Engineer: The surface to cover is on an MPB70-like secreted protein from Roseovarius sp., and it is mostly greasy, with a few polar and charged residues among the nonpolar ones. The sequence may be one domain of that protein.

Target: MFAPVNDAFAALPEGTVETLLMPENKAMLQKVLTAHVVAGDWSAADIIAAARASKDGFYHFNAVSGDALSAQVKGNSVYILDESGNAARVTVADVDQSNGVIHVINAVLVPK

The binder is a 79-residue miniprotein with three helices.

Starting binder: RLHLPTKFGGNTELERAAERLLDVFDETRGNTGSPEFLDAFNSILDASDRAADAGDDRSWRSFAYFMMNFDSAAARAAQ

The two are predicted to dock like this:
Amino acid sequence: MFAPVNDAFAALPEGTVETLLMPENKAMLQKVLTAHVVAGDWSAADIIAAARASKDGFYHFNAVSGDALSAQVKGNSVYILDESGNAARVTVADVDQSNGVIHVINAVLVPK
Amino acid sequence: RLHLPTKFGGNTELERAAERLLDVFDETRGNTGSPEFLDAFNSILDASDRAADAGDDRSWRSFAYFMMNFDSAAARAAQ
């Protein structure tokens, strides 16, 4: 799971959260929520290895929503890129290996 | 166990699904890739669909806030 910090939600454009709270936009909210969940146990090491083995430097995968995501290693950081071209940096990876696979990110993933 | 409010305007289906999500997150120790978590996650999404289709706007707004706070709480618990 890619878990955004509180500040990541605050950084969304003004009115975005209010729009997502409207029941007529339920499909968009559900899509945003499912874009952060990935099936299986993907460690930071797994992600880094896949990105480095790729010829373009990106590991391409799908969230539970089916939305396309990619991971890139840039410098000493892993970035998760959404379909909209936003990049979220993994600030804390593989936190507490006994707690499964949660990666803390600094931005909300927004699928198309 | 994450400490999040689960009272959603009296929508018992949503409230039960939210309680289950919190319980399963705790039981799996945050393993959000597990089949158990994915099932609980899909169940609350399904309940939210029914609330939105029924025009239960207050319960739906409570659900939306719950899920955004859940994501942030999971990030804090992982740190």

Which target residues matter here?

Analyst: The nonpolar part includes the target's Met1, Pro4, Phe9, Leu20, Leu21, Pro23, Leu29, Leu33, Ile102 and Val104. Among the polar residues are Asn6, Lys26, Gln30 and His36. Every pose and verdict we discuss is a structure prediction model's reading of the interface, not a laboratory measurement. For the starting design, the model settles on no trustworthy pose, so its contacts can't be described.

Engineer: Take R61Y+A74S first, both in the binder's helix 3. Is this variant a stronger binder than the current lead, or a weaker one?

Analyst: A weaker one, by prediction. Tyrosine replaces a positive charge with an aromatic ring at 61, and serine adds a small hydroxyl at 74. Neither residue has a reliable position before or after, so the contacts don't explain the drop, and the two mutations can't be separated. The starting design stays the lead.

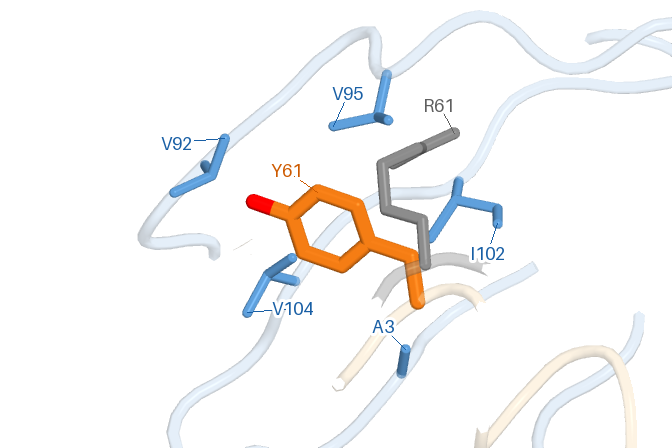
R61Y, with the old side chain gray, the new one orange and the target's Ala3, Val92, Val95, Ile102 and Val104 blue; the old binder is laid onto the new pose. Throughout, dashed lines are the polar contacts of just the one model drawn; some don't hold up in repeat predictions, and the text doesn't count them.

Engineer: Next is S72T, also in helix 3, which keeps the hydroxyl and adds a methyl group. Is binding lost?

Analyst: No, it is predicted to be preserved, at about the same level. The swap is conservative, which may be why little changes, but without a dependable pose on either side there are no contacts to confirm it. The mutation is not carried forward.

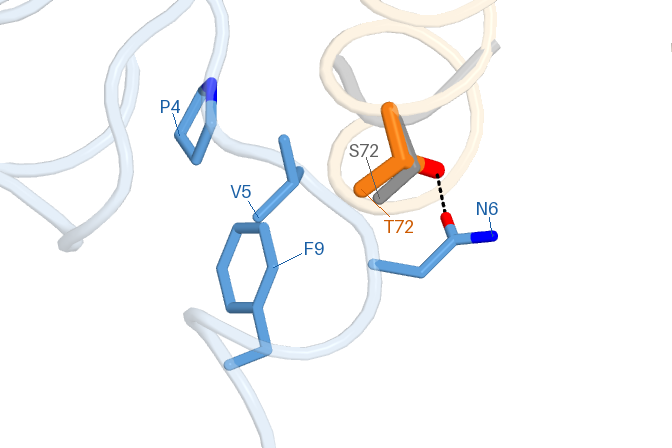
S72T, with the target's Pro4, Val5, Asn6 and Phe9.

Engineer: T32I is in the loop between helices 1 and 2. True or false: it changes binding to the target very little?

Analyst: False; binding is predicted to deteriorate. Isoleucine is greasier than threonine and has no hydroxyl. The model places neither version with confidence, so what that costs at the interface can't be read from contacts. The lead is unchanged.

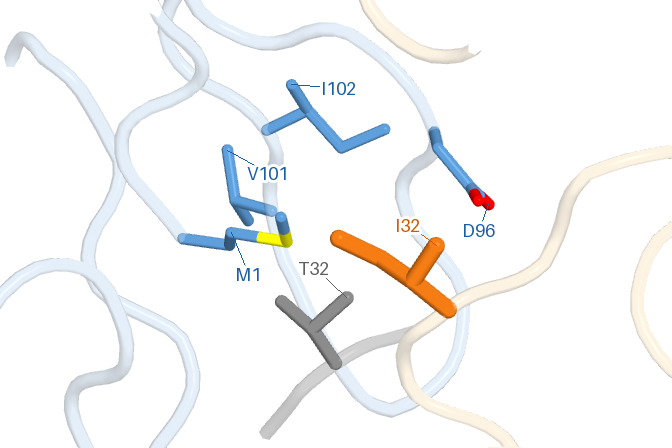
T32I, with the target's Met1, Asp96, Val101 and Ile102.

Engineer: D57S, in helix 3, swaps an acidic side chain for a small neutral one. Does the binder become less sticky toward the target?

Analyst: No, it is predicted to become stickier. Asp57 had no reliable placement, whereas Ser57 rests against the target's Pro23. A likely reason is that an uncharged side chain sits more easily beside nonpolar proline than a carboxylate does. D57S becomes the current lead.

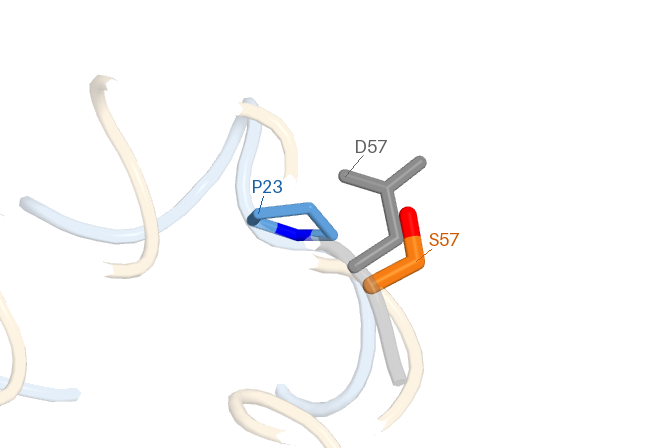
D57S, with the target's Pro23.

Engineer: With Ser57 in place, I turn to F25Y in helix 1. Phe25 lies against the target's Ile102. Is the variant a stronger binder or a weaker one?

Analyst: A weaker one, as modelled. Phe25's contact with Ile102 is no longer predicted with confidence once tyrosine is there. The ring remains, so the added hydroxyl is the probable problem: it brings polarity to a greasy contact. Phe25 stays.

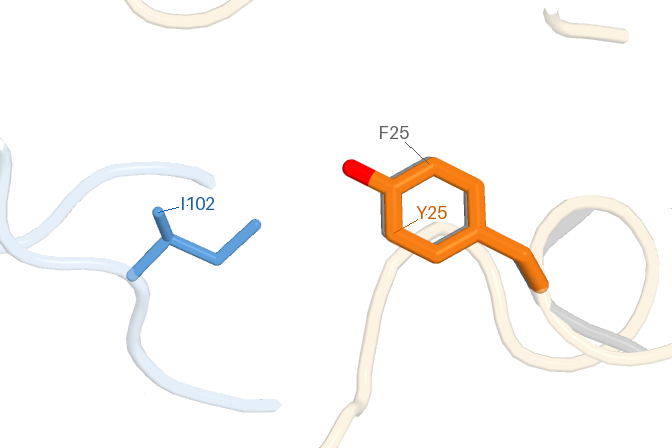
F25Y, with the target's Ile102.

Engineer: R29N+R61E changes two arginines. Arg29, in the loop after helix 1, lightly touches the target's Asp96 and Gln97, while Arg61, in helix 3, lies along Leu21. Is binding lost?

Analyst: Yes, binding is predicted to decline. Neither new side chain has a dependable position, so both sets of contacts drop out of view. Losing positive charge near acidic Asp96 may contribute, but the variant doesn't show which mutation does the damage. Both arginines remain.

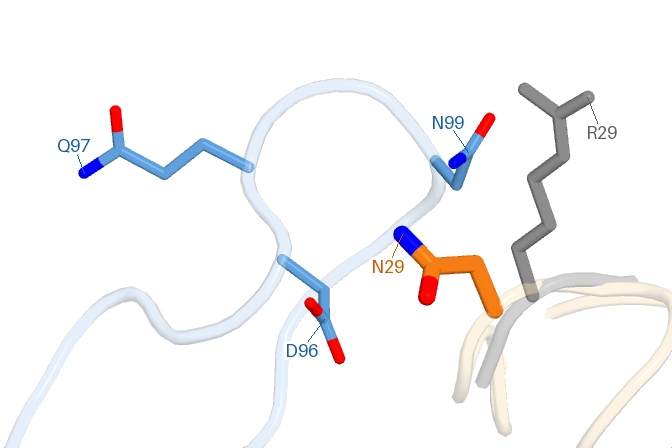
R29N, from the R29N+R61E variant, with the target's Asp96, Gln97 and Asn99.

Engineer: R29Y tests position 29 alone, with an aromatic side chain. True or false: binding changes very little?

Analyst: False; binding is predicted to deteriorate, and by a wide margin. Arg29's light contact with Asp96 and Gln97 gives way to a tyrosine the model can't place reliably. Tyrosine has no positive charge to offer Asp96, which may be part of the reason, though so slight a contact hardly accounts for so large a drop. Arg29 is kept.

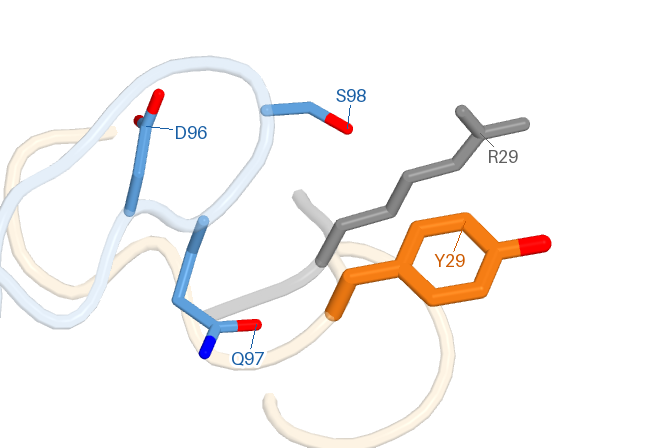
R29Y, with the target's Asp96, Gln97 and Ser98.

Engineer: A75M is near the end of helix 3, where Ala75 sits against the target's Val104. Does the longer side chain make the binder less sticky?

Analyst: Yes, far less sticky, according to the prediction. The contact with Val104 is gone from any trustworthy pose. Methionine is nonpolar, as alanine is, so size is the likelier problem: the space beside Val104 may be too tight for it. Ala75 stays.

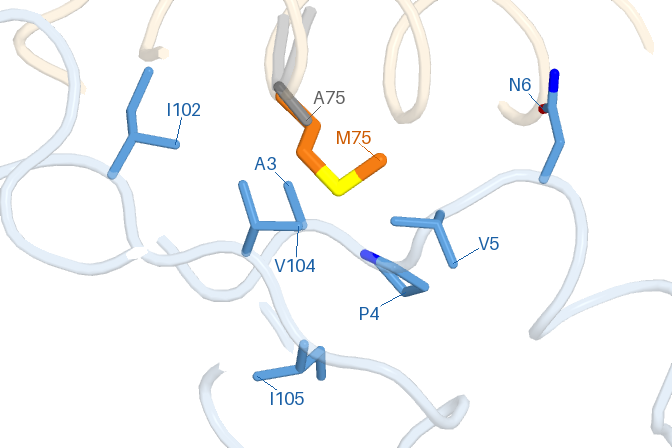
A75M, with the target's Ala3, Pro4, Val5, Asn6, Ile102, Val104 and Ile105; the variant is laid onto the earlier design's pose.

Engineer: F41I+A75K revisits position 75 with a long, charged side chain. It also trims Phe41 in helix 2, which packs against the target's Leu33, Thr34 and Val37. Stronger or weaker?

Analyst: Much weaker, by prediction. Neither Ile41 nor Lys75 is placed with confidence, so the contacts of both original residues disappear. Lysine is bulkier than alanine and charged beside nonpolar Val104, a plausible source of trouble, but the loss of Phe41's ring may matter as well. The variant can't divide the blame, and the lead stands.

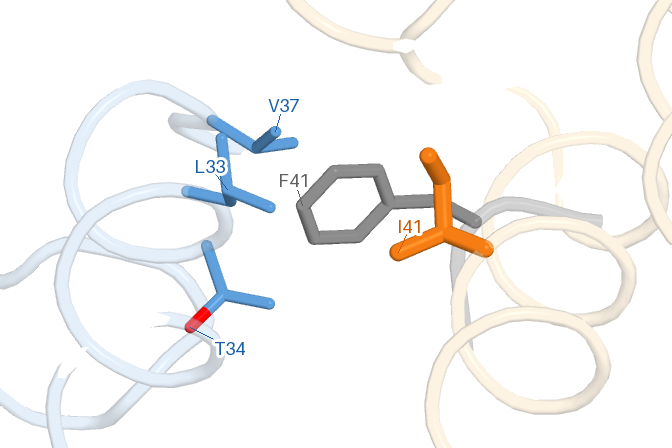
F41I, from the F41I+A75K variant, with the target's Leu33, Thr34 and Val37.

Engineer: W60Y+S72T brings back the threonine, now on the D57S lead. In helix 3, Trp60's side chain hydrogen-bonds to the backbone of the target's Leu20 and covers Leu21, Met22, Pro23, Lys26, Leu29 and Gln30. Ser72 hydrogen-bonds to Asn6. Is binding lost?

Analyst: No, it is predicted to be gained. Tyr60 gives up the hydrogen bond and Gln30 but keeps the other five neighbors. Thr72 trades its hydrogen bond for packing against Val5, Asn6 and Phe9. Elsewhere, the binder's Ser48 loses a hydrogen bond to Gln30. With three hydrogen bonds fewer, the gain isn't obvious from the contacts; threonine's extra methyl among nonpolar neighbors may help. The pair can't be untangled, and both mutations join the lead.

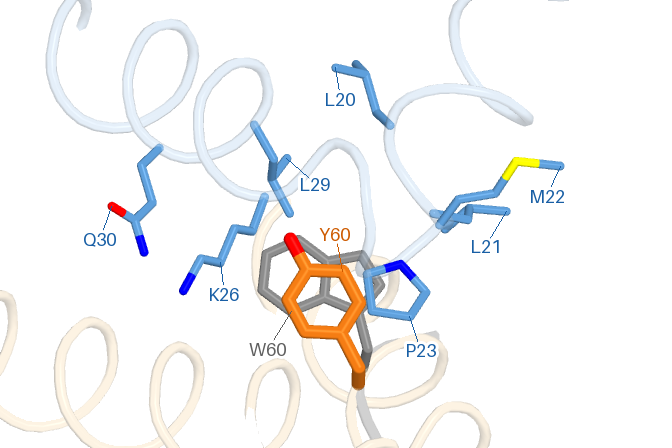
W60Y, from the W60Y+S72T variant, with the target's Leu20, Leu21, Met22, Pro23, Lys26, Leu29 and Gln30.

Engineer: So the lead carries D57S, W60Y and S72T. F25L+F70M replaces two phenylalanines: Phe25 against the target's Ile102, and Phe70, in helix 3, against Met1. True or false: binding changes very little?

Analyst: False; binding is predicted to deteriorate badly. Neither replacement gets a reliable placement, and both phenylalanine contacts go. Leucine and methionine are still greasy, so the missing aromatic rings are a reasonable suspect, though the variant doesn't say which one counts more. Both phenylalanines stay.

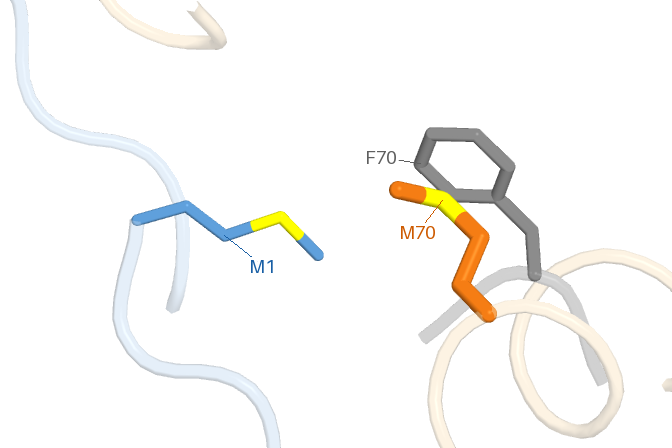
F70M, from the F25L+F70M variant, with the target's Met1; the variant is laid onto the earlier design's pose.

Engineer: D71M is next door in helix 3. Asp71 lies against the target's Met1 and Pro4, and methionine would replace its charge with a long, nonpolar side chain. Is the binder less sticky?

Analyst: No, it is predicted to be much stickier. Met71 keeps Pro4, leaves Met1 and reaches Phe9 and His36. The binder's Thr32 also picks up a contact with Ile102. The probable reason is that a greasy side chain suits this largely nonpolar patch better than a negative charge. D71M joins the lead.

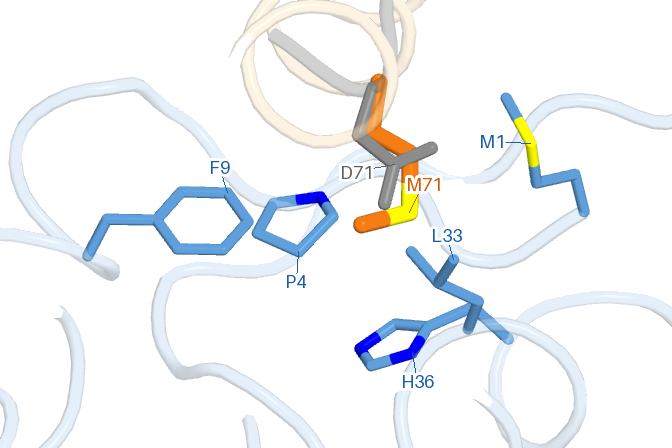
D71M, with the target's Met1, Pro4, Phe9, Leu33 and His36.

Engineer: On that four-mutation lead, P35R puts a positive charge in helix 2, where Pro35 has no steady contact with the target. Stronger or weaker?

Analyst: Neither; it is predicted to bind equivalently. Arg35 finds no lasting contact either, so the position probably lies too far from the target to matter much. The lead keeps proline.

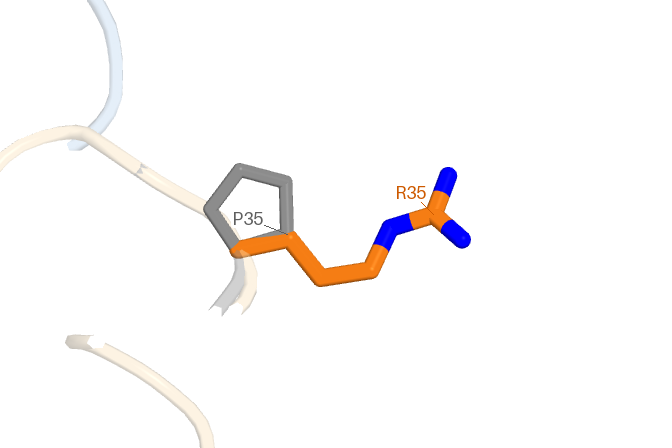
P35R, with no target residue close enough to be drawn.

Engineer: M68R puts a charge in helix 3, where Met68 packs against the target's Phe9, Val17 and Leu20. Is binding lost?

Analyst: No, it is predicted to be preserved at about the same level. Arg68 keeps Phe9 but loses Val17 and Leu20, and the binder's Ala64 lets go of Leu21. Those losses would suggest a decline, so the contacts don't explain the result; arginine's long chain may make up for some of them. Met68 stays.

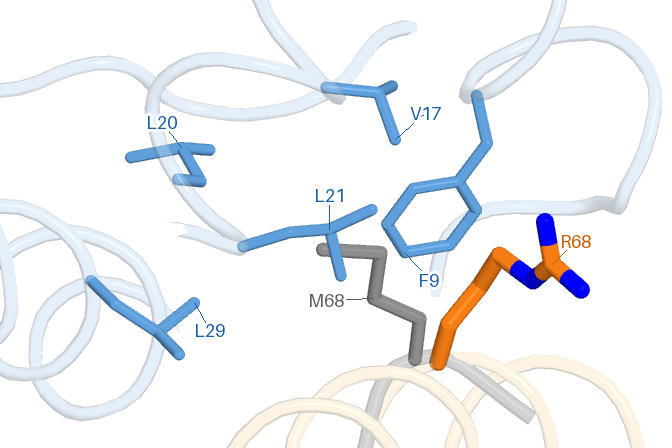
M68R, with the target's Phe9, Val17, Leu20, Leu21 and Leu29.

Engineer: Y60R returns to position 60, where Tyr60 covers the target's Leu21, Met22, Pro23, Lys26 and Leu29. True or false: binding changes very little?

Analyst: False; binding is predicted to deteriorate sharply. Arg60 only grazes Leu20, Leu21, Met22, Lys26 and Leu29. Nearby, the binder's Ala52 and Ser57 lose Pro23, and Tyr65 loses Leu21. New hydrogen bonds to Gln30, from Leu45's backbone and from Asp49, don't make up for it, nor does Met71's new contact with Leu33. Arginine lacks the aromatic ring and places a positive charge near Lys26, which likely repels it. Tyr60 stays.

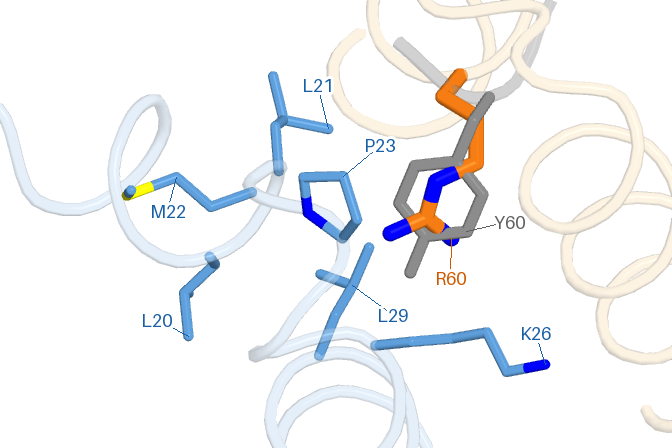
Y60R, with the target's Leu20, Leu21, Met22, Pro23, Lys26 and Leu29.

Engineer: F70P tests position 70 alone, where Phe70 touches the target's Met1. Is the binder less sticky?

Analyst: Yes, much less sticky, as predicted. Pro70 has no dependable position, and the Met1 contact goes with it. Proline tends to disrupt helices, so the harm may extend well beyond that one contact. Phe70 stays.

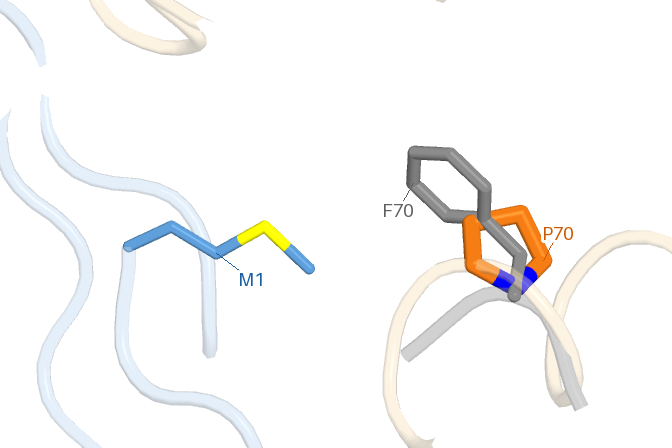
F70P, with the target's Met1.

Engineer: Which design comes out on top?

Analyst: The one carrying D57S, W60Y, S72T and D71M. It is predicted to bind far better than the starting design, and its pose is now a confident one.

Best design: RLHLPTKFGGNTELERAAERLLDVFDETRGNTGSPEFLDAFNSILDASDRAADAGDSRSYRSFAYFMMNFMTAAARAAQ

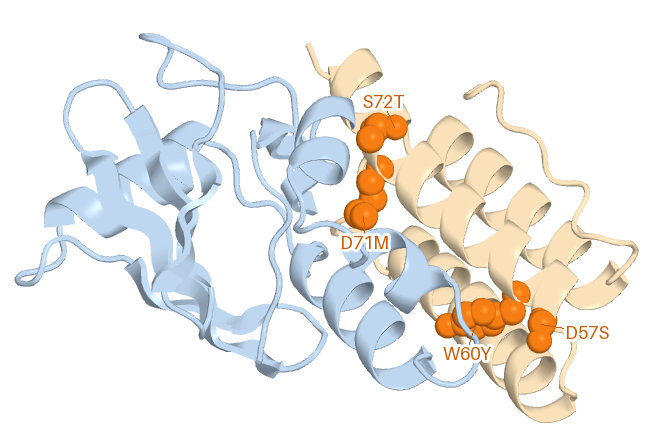
The whole final complex, with the target pale blue, the binder pale orange and the side chains that differ from the start shown as orange spheres.

Engineer: What does this target want from a binder?

Analyst: The predictions favor a helix 3 that is mostly nonpolar where it meets the target. Position 60 wants an aromatic side chain over Leu21, Pro23 and Leu29, and arginine there fares badly. Position 71 wants a long, greasy one against Pro4, Phe9 and His36, not an acid. Position 57 does better with small, neutral serine than with aspartate. Threonine at 72 packs on Asn6 and Phe9, but its benefit is unproven, since it is neutral alone and gains only alongside W60Y. Position 68 tolerates methionine or arginine.

Phenylalanine is favored at 25, against Ile102, where even tyrosine is worse. At 70, against Met1, proline is harmful, while methionine was tested only alongside F25L. Phe41 covers Leu33, Thr34 and Val37, but its one replacement came with A75K, so its own weight is uncertain. Position 75 should stay small beside Ala3 and Val104.

Charge has its place at the edges. The binder's Asp49 and Asp53 form salt bridges with the target's Lys26, so acids are worth keeping there. Arg29 is best left alone, although its contact is too slight to explain why. Arg61 lies along Leu21, and both variants that change it do worse, each with a second mutation. In the loop, Thr32's side chain hydrogen-bonds to Met1's backbone, which isoleucine could not do; that may be why T32I falls short.

What to avoid, then, is acid against the greasy patch, positive charge beside Lys26, bulk at 75 and proline within helix 3.